# Nanobody substitutions against an ArsR family regulator

The target is a DNA-binding transcriptional ArsR family regulator from Alphaproteobacteria.

Target sequence: MTQDDLLKLQDKARNASTLLKAMSNEYRLLILCQLLGQERSVGELERVVGLSQSALSQHLARLRRDDLVRTRRVAQTIFYSLKGEEVASVLGTLYDIYCAPAASDAQDGTRDGTQDGTQDGTQDGTAPGARLEAGASVA

Starting nanobody, numbered sequentially along the chain: QVQLVESGGALVQPGGSLRLSCAASGFTGRMSIMRWYRQAPGKEREWVAGMLSKGNYRSYEDSVKGRFTISRDDARNTVYLQMNSLKPEDTAVYYCNVESRGNYWGQGTQVTVSS

The predicted pose of the binder on its target:
Amino acid sequence: MTQDDLLKLQDKARNASTLLKAMSNEYRLLILCQLLGQERSVGELERVVGLSQSALSQHLARLRRDDLVRTRRVAQTIFYSLKGEEVASVLGTLYDIYCAPAASDAQDGTRDGTQDGTQDGTQDGTAPGARLEAGASVA
Amino acid sequence: QVQLVESGGALVQPGGSLRLSCAASGFTGRMSIMRWYRQAPGKEREWVAGMLSKGNYRSYEDSVKGRFTISRDDARNTVYLQMNSLKPEDTAVYYCNVESRGNYWGQGTQVTVSS
Repeated sequence: MTQDDLLKLQDKARNASTLLKAMSNEYRLLILCQLLGQERSVGELERVVGLSQSALSQHLARLRRDDLVRTRRVAQTIFYSLKGEEVASVLGTLYDIYCAPAASDAQDGTRDGTQDGTQDGTQDGTAPGARLEAGASVA
Repeated sequence: QVQLVESGGALVQPGGSLRLSCAASGFTGRMSIMRWYRQAPGKEREWVAGMLSKGNYRSYEDSVKGRFTISRDDARNTVYLQMNSLKPEDTAVYYCNVESRGNYWGQGTQVTVSS
């Protein structure tokens, strides 16, 4: 391993550590989960996560500082969304482990897994994360 | 250099269907989060639907749930929005947005729902 290769590995480890530390808080992880595939205003996040405005602001500031979220200002409203391949990939994996229907996603009345016949993850918007998709599309 | 090109916008009658496509090119990373937005006349651009490339997560804004379906074709690097049971309120310019190594927008495609 060249000296150059070692320095690159150390940089990668630092970036990964920063990502993991930012995600390791229960509330920050919940906020990030609320941004899966969607964009939410601060008001929406406050309602869904159940934090005071001041506590939410501190967590959002940490997520911005660590480059896990983007903002988009529309008039007087600020919207948040996930930033980067890394956070999306980790969150997708965590979603599959903890939130996707386990072996029982076939329990919605017909086990045969005929969710819509074609595959896009669901006609249904279901295949998975079953009723979670329904909840996610509320906002 | 990354480009997103939407297509499929048209004039349709209420109750009709359209499928929008967003063809992506020039990506060196993969598309990690794919989203559709729309901007109706005189309104601000709003999020409509989104999906992750990993996992089976999809989400929809409440007014389109059950009528719109986001999907993708990995081989073609294309994101789709199937829009059924269209209403006049769905009239807007529809924009594709993709998160990869950066955040990218397409130029938009016009959908008009009018009798």

Every structure and every effect on binding described here comes from computation, not from experiment.

## The CDR2 and CDR3 contacts

Q: In trial 1, binder Lys54 grazes the target's Ser89, Gly92 and Thr93, and binder Asn103 rests on target Arg70. What do K54R and N103D do?

A: The prediction is essentially unchanged, so the starting design remains the parent sequence. In a shifted pose, Arg54 hydrogen-bonds to Thr93, and binder Arg101 forms a salt bridge with target Glu85. Asp103 still rests on Arg70. The added polar contacts bring no net benefit.

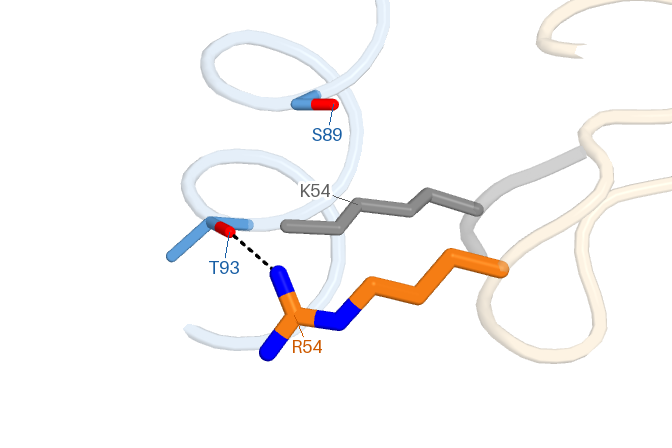
K54R near target Ser89 and Thr93, with the old side chain gray, the new one orange and target residues blue, as in all the close-ups. The close-ups each come from a single predicted structure, whose polar contacts are dashed; the text goes by what most predictions agree on, which may be fewer bonds.

Q: Binder Glu99 forms a salt bridge with target Arg70, lies against Lys83 and Gly84, and hydrogen-bonds to the Gly84 backbone. Binder Ser100 skims target Gly84 and Glu85. How does trial 2, E99Q with S100Q, fare?

A: It is strongly disfavored by the calculation, which finds no reliable pose. Glutamine keeps glutamate's shape but lacks its charge, so losing the salt bridge is a plausible cause, though S100Q may contribute.

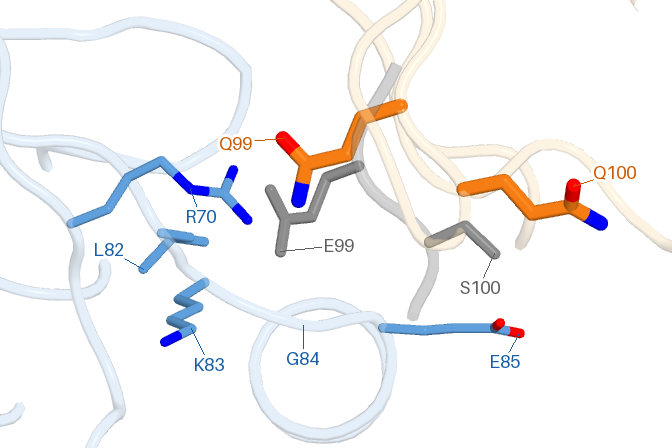
E99Q and S100Q beside target Arg70, Lys83, Gly84 and Glu85.

Q: Trial 3 combines Y57I and E99W. Binder Tyr57 lies against target Leu36 and Tyr95 and hydrogen-bonds to the Leu36 backbone, while Glu99 pairs with target Arg70. What follows?

A: A large predicted loss follows, with no dependable placement of the binder. Tryptophan is bulky and uncharged, probably a poor partner for this basic patch. The effect of Ile57 cannot be read separately.

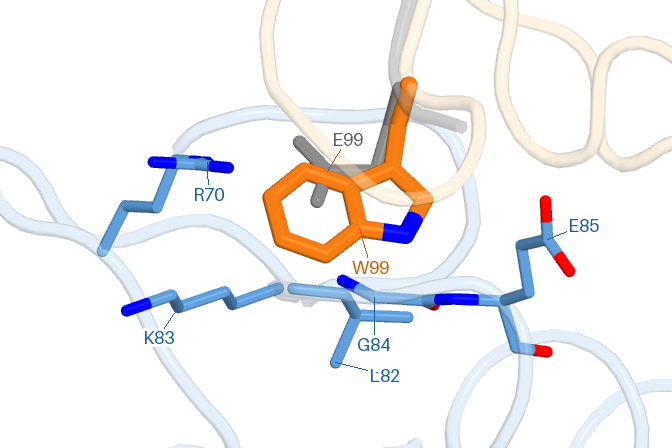
E99W laid onto the parent's pose, near target Arg70, Lys83 and Gly84.

Q: Binder Gly50 sits just within reach of target Gly37, and binder Ser59 brushes target Leu36, Gly37 and Gln38. What happens with G50L and S59T in trial 4?

A: The variant comes out far behind in the prediction, and its pose is uncertain. Both substitutions add bulk beside the same target loop. Glycine may be needed to let that loop come close.

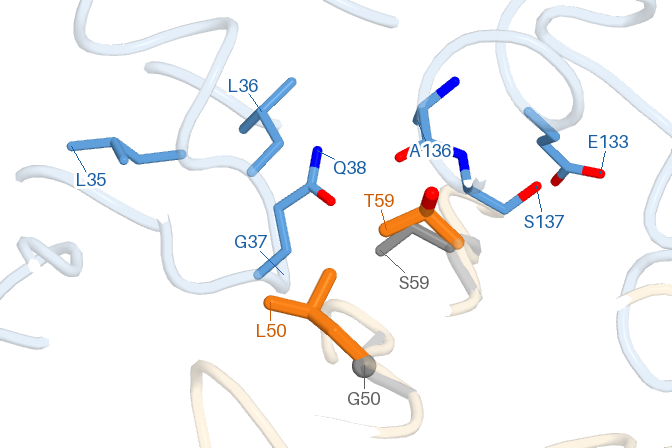
G50L and S59T laid onto the parent's pose, beside target Leu36, Gly37 and Gln38.

Q: Trial 5 makes R58I and E99R. Binder Arg58 has only marginal contact with target Asp120 and Glu133, and Glu99 holds its salt bridge to target Arg70. What is the result?

A: The calculation strongly disfavors the pair and settles on no convincing complex. Arg99 would put a positive charge beside target Arg70 and Lys83, which seems a likelier cause than losing Arg58's faint contacts.

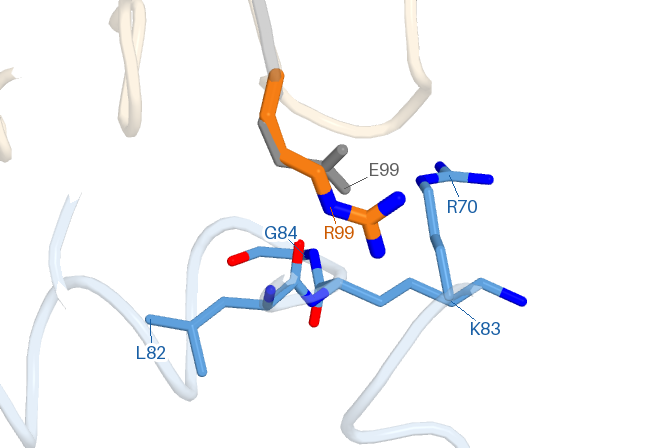
E99R laid onto the parent's pose, facing target Arg70, Lys83 and Gly84.

Q: Binder Ile33 nestles against target Leu82 and Ala88, near where Glu99 meets target Lys83 and Gly84. How do I33L and E99P perform in trial 6?

A: They give a large predicted loss and no trustworthy pose. Proline removes the charge and constrains the CDR3 backbone, while leucine reshapes a hydrophobic contact. Either could matter. The parent sequence is still the starting design.

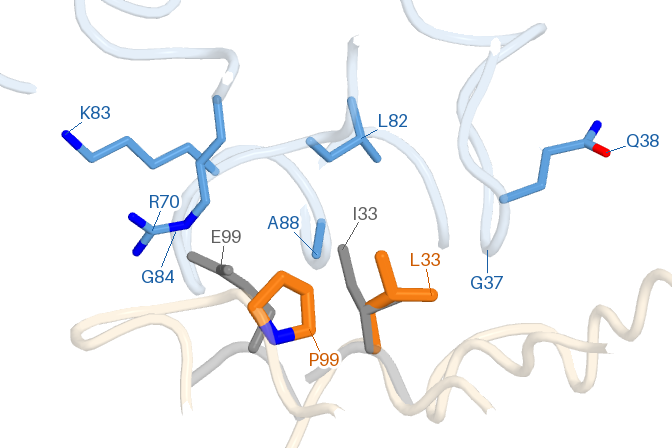
I33L and E99P laid onto the parent's pose, near target Arg70, Leu82, Gly84 and Ala88.

## CDR1 and the Leu36–Tyr95 surface

Q: In trial 7, binder Ser32 touches target Glu85, and Arg58 lies at the fringe of target Asp120 and Glu133. What do S32A and R58T bring?

A: They bring a predicted gain, and both are carried into the new parent sequence. The pose shifts, Ala32 still touches Glu85, and Thr58 has no lasting target contact. The serine hydroxyl and the arginine both appear dispensable, but these contacts do not explain the improvement.

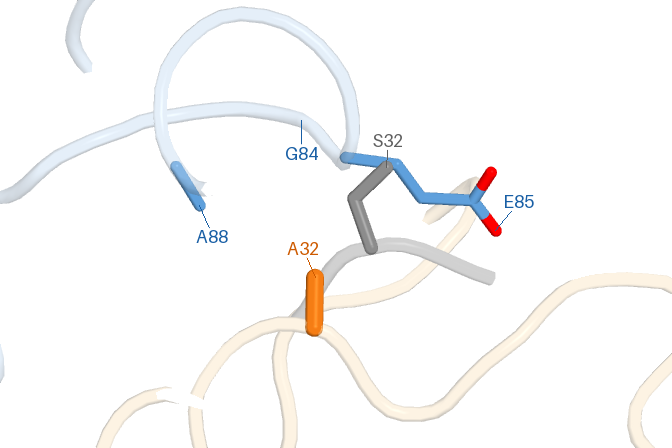
S32A beside target Gly84, Glu85 and Ala88.

Q: Binder Arg35 hydrogen-bonds to the backbone of target Leu82. Tyr57 keeps its contacts with target Leu36 and Tyr95 and now also hydrogen-bonds to Gln38. How does trial 8, R35L with Y57E, compare?

A: It falls far behind in the prediction. In the altered pose, Leu35 meets target Gly37, but Glu57 hardly reaches Leu36 and Tyr95. Binder Leu52 and Ser59 gain contacts, while Trp47 loses its hold on Gly37 and Arg30 its backbone hydrogen bond to target Glu85. A charged side chain probably suits the hydrophobic Leu36–Tyr95 surface poorly.

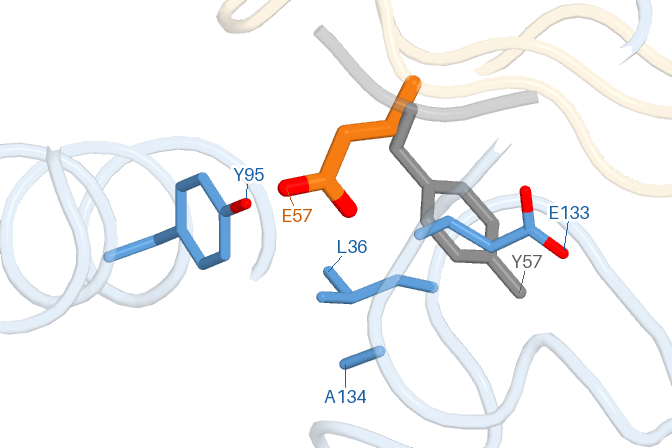
Y57E near target Leu36 and Tyr95, with the old binder laid onto the new pose.

Q: Trial 9 makes R35Y and Y57I, again replacing the arginine bonded to target Leu82 and the tyrosine on target Leu36 and Tyr95. What does the calculation say?

A: This pair is favored, and the parent sequence now carries it alongside S32A and R58T. Tyr35 lies against target Gly37 and Gln38, and Ile57 covers Leu36 and Tyr95. As the pose shifts, binder Gly50 forms a backbone-to-backbone hydrogen bond with Gly37, and Leu52 contacts target Leu36 and Ala88. Arg30 loses its bond to target Glu85.

Closer packing seems to outweigh the lost hydrogen bonds, though neither substitution can take sole credit. Ile57 also appeared in trial 3, which points to E99W as the likelier problem there.

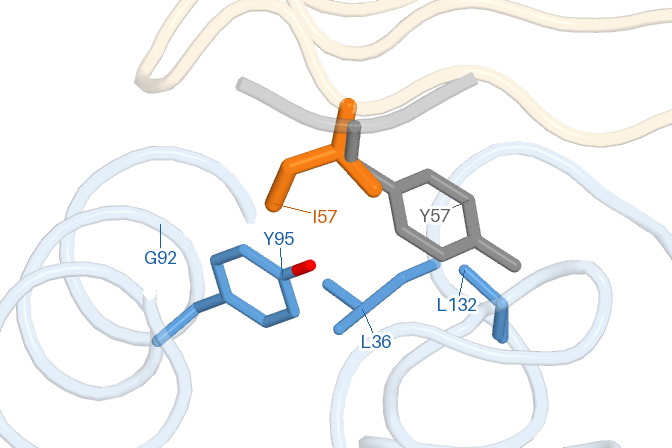
Y57I against target Leu36 and Tyr95, with the old binder laid onto the new pose.

## Along the Glu85–Asp96 helix and Arg70

Q: Binder Arg30 now only grazes target Glu85, while Lys54 lies along target Ser89, Gly92 and Thr93. What comes of R30K and K54H in trial 10?

A: The variant comes out level in the prediction and is not kept. Lys30 remains marginal. His54 touches Gly92 and hydrogen-bonds to Thr93, and binder Arg101 reaches Glu85. However, the shifted pose loses Gly50's bond to target Gly37 and Leu52's contact with target Ala88, so gains and losses may cancel.

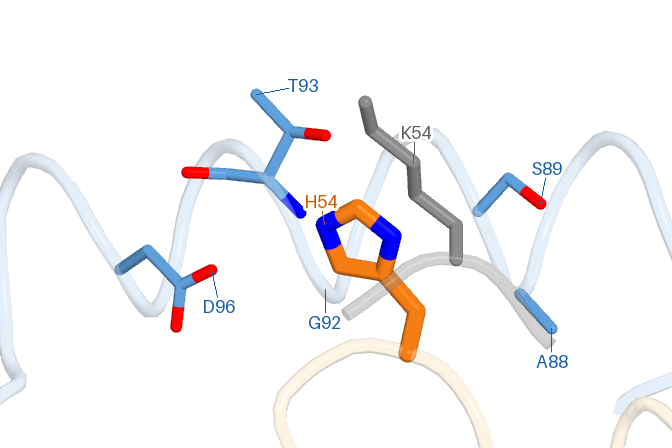
K54H beside target Ser89, Gly92 and Thr93.

Q: Trial 11 makes G50F and G55L. Binder Gly50 shares a backbone hydrogen bond with target Gly37, and Gly55 lightly touches target Asp96. What is the effect?

A: The predicted loss is large, and no credible pose emerges. As in trial 4, a bulky residue at position 50 may block the approach to Gly37. Replacing Gly55 could also strain CDR2.

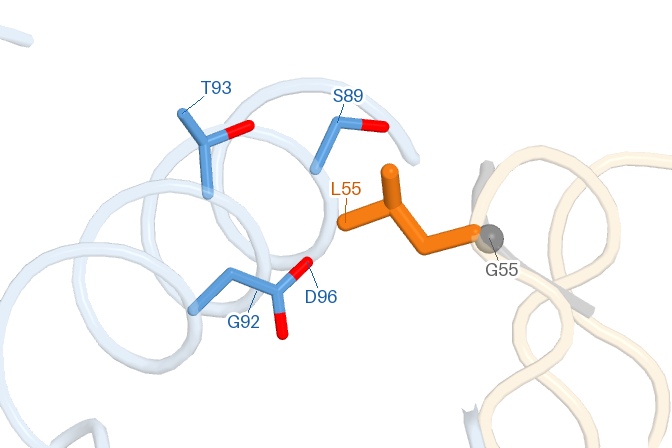
G55L near target Gly92, Thr93 and Asp96.

Q: Binder Thr58 makes no consistent target contact, and Glu99 still engages target Arg70, Lys83 and Gly84. How do T58R and E99L fare in trial 12?

A: They are heavily disfavored by the calculation. The restored Arg58 only brushes target Gly117. Leu99 touches Arg70, but the salt bridge and the Gly84 hydrogen bond are gone. In the shifted pose, binder Tyr35 contacts Arg70, and Asn97 and Asn103 hydrogen-bond to it. These neutral partners apparently cannot replace a carboxylate, although undoing R58T may also cost something.

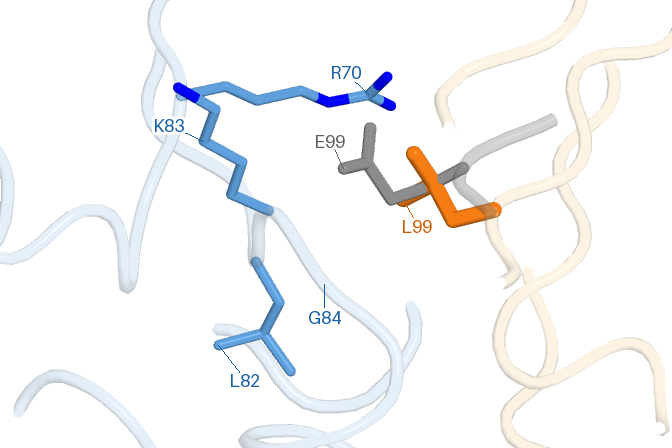
E99L beside target Arg70, Lys83 and Gly84.

Q: In trial 13, binder Arg30 skims target Glu85 and Ser100 hydrogen-bonds to it. What do R30I and S100H change?

A: There is no appreciable predicted gain or loss, and the parent sequence stands. The pose moves and Ile30 drifts out of contact. His100 keeps the hydrogen bond and also presses against Glu85, which binder Arg101 touches too. This edge seems to tolerate some variation.

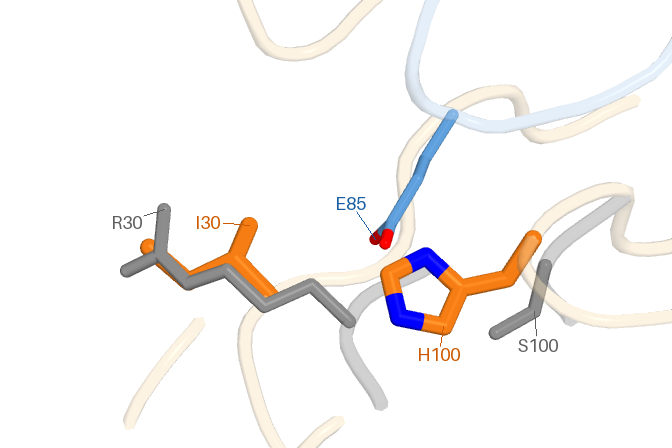
R30I and S100H around target Glu85.

## Around the Leu36–Gln38 loop

Q: Binder Ile57 covers target Leu36 and Tyr95, and Asn103 rests on target Arg70. How does trial 14, I57L with N103I, turn out?

A: The calculation puts it far behind. Leu57 keeps the same partners, Ile103 touches target Arg70 and Lys83, and binder Tyr35 and Leu52 pick up contacts. Yet Glu99 loses its salt bridge, Gly50 its bond to target Gly37, and Leu52 its contact with target Ala88. Hydrophobic Ile103 may disturb the charge pair, or leucine's different branching may unsettle CDR2.

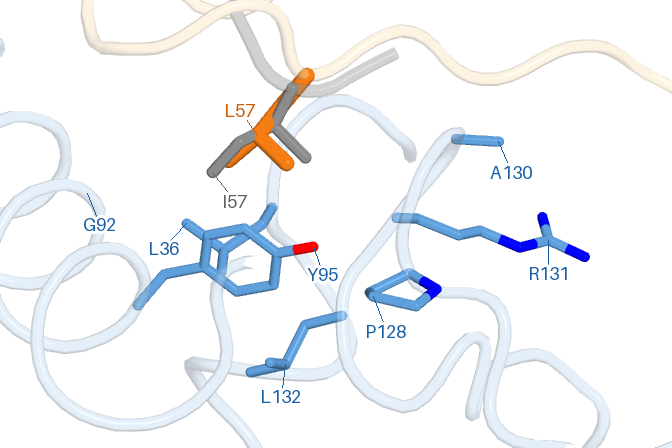
I57L against target Leu36 and Tyr95.

Q: Trial 15 makes Y35I and S59T. Binder Tyr35 lies on target Gly37 and Gln38, while Ser59 touches Gln38 and hydrogen-bonds to the target's Leu36 backbone. What happens?

A: The result is a predicted loss. The pose shifts, with Ile35 keeping the same partners and Thr59 hydrogen-bonding to the backbone of Leu36 and Gly37. These contacts do not explain the decline, though a flat ring may cover this loop better than an aliphatic side chain.

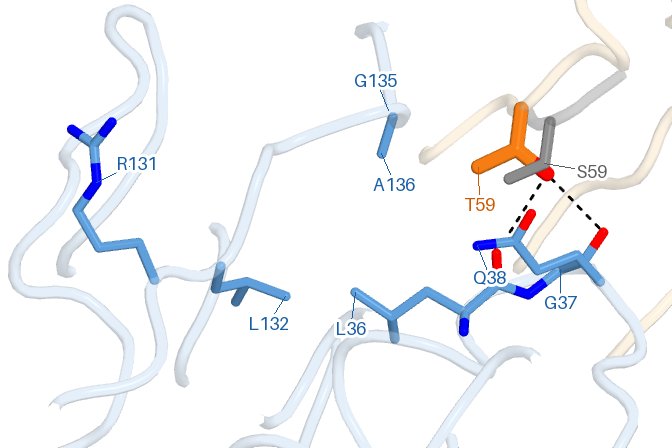
S59T beside target Leu36, Gly37 and Gln38.

Q: Binder Ile33 sits against target Leu82 and Ala88, and Ile57 against target Leu36 and Tyr95. What do I33L and I57S do in trial 16?

A: They are strongly disfavored by the calculation. Leu33 retains its contacts, but Ser57 leaves Leu36 and Tyr95 and only grazes target Leu132. The pose shifts, and Gly50's bond to target Gly37 disappears. Serine is probably too small and polar for this surface, though I33L may share responsibility.

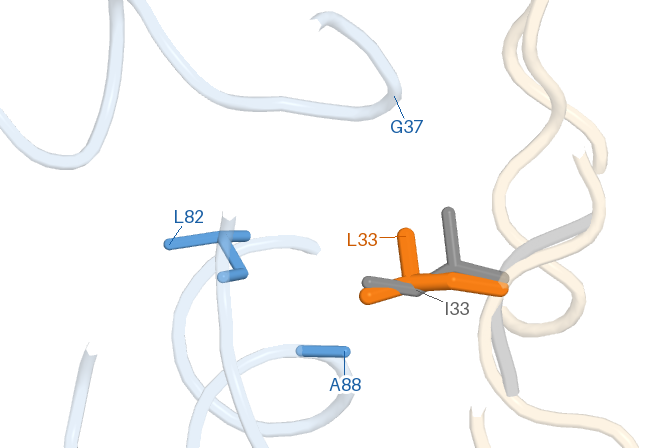
I33L near target Gly37, Leu82 and Ala88.

## The whole interface

The best design is the one from trial 9, carrying S32A, R35Y, Y57I and R58T. It comes out far ahead of the start in the prediction, with a confidently modelled interface.

Final sequence: QVQLVESGGALVQPGGSLRLSCAASGFTGRMAIMYWYRQAPGKEREWVAGMLSKGNITSYEDSVKGRFTISRDDARNTVYLQMNSLKPEDTAVYYCNVESRGNYWGQGTQVTVSS

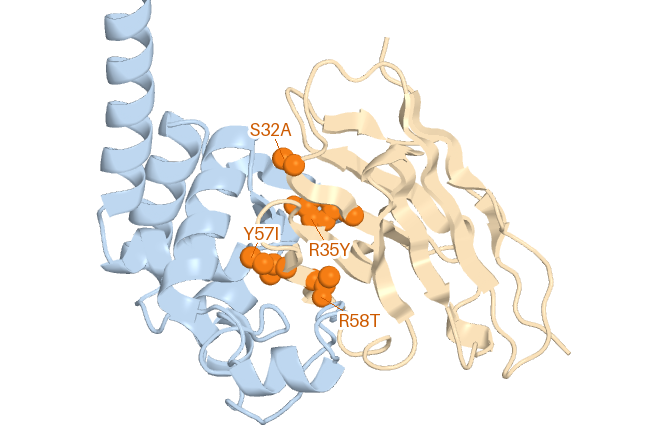
The final complex, with the target pale blue, the binder pale orange and the side chains that differ from the start as orange spheres.

Substitutions always came in pairs, so preferences at single positions are inferences. The predictions favor a negative charge at binder position 99, where glutamate meets target Arg70 and the Gly84 backbone. Every variant replacing it shows a large predicted loss.

They also favor hydrophobic cover on target Leu36 and Tyr95, best supplied here by Ile57 in combination with Tyr35 on target Gly37 and Gln38. Gly50 leaves room for a backbone hydrogen bond to that loop, and Ile33 and Leu52 pack around target Ala88. Framework Tyr37, Glu44, Arg45 and Trp47 extend the interface over target Gln38, Glu39, Arg72 and Val74, but were not varied.

Binder positions 30 and 54 appear more forgiving, as do histidine at 100 and aspartate at 103. The predictions argue against losing the charge at 99, adding bulk at 50, placing a small polar or acidic residue at 57, or accepting extra hydrophobic contacts at the expense of the Arg70 salt bridge.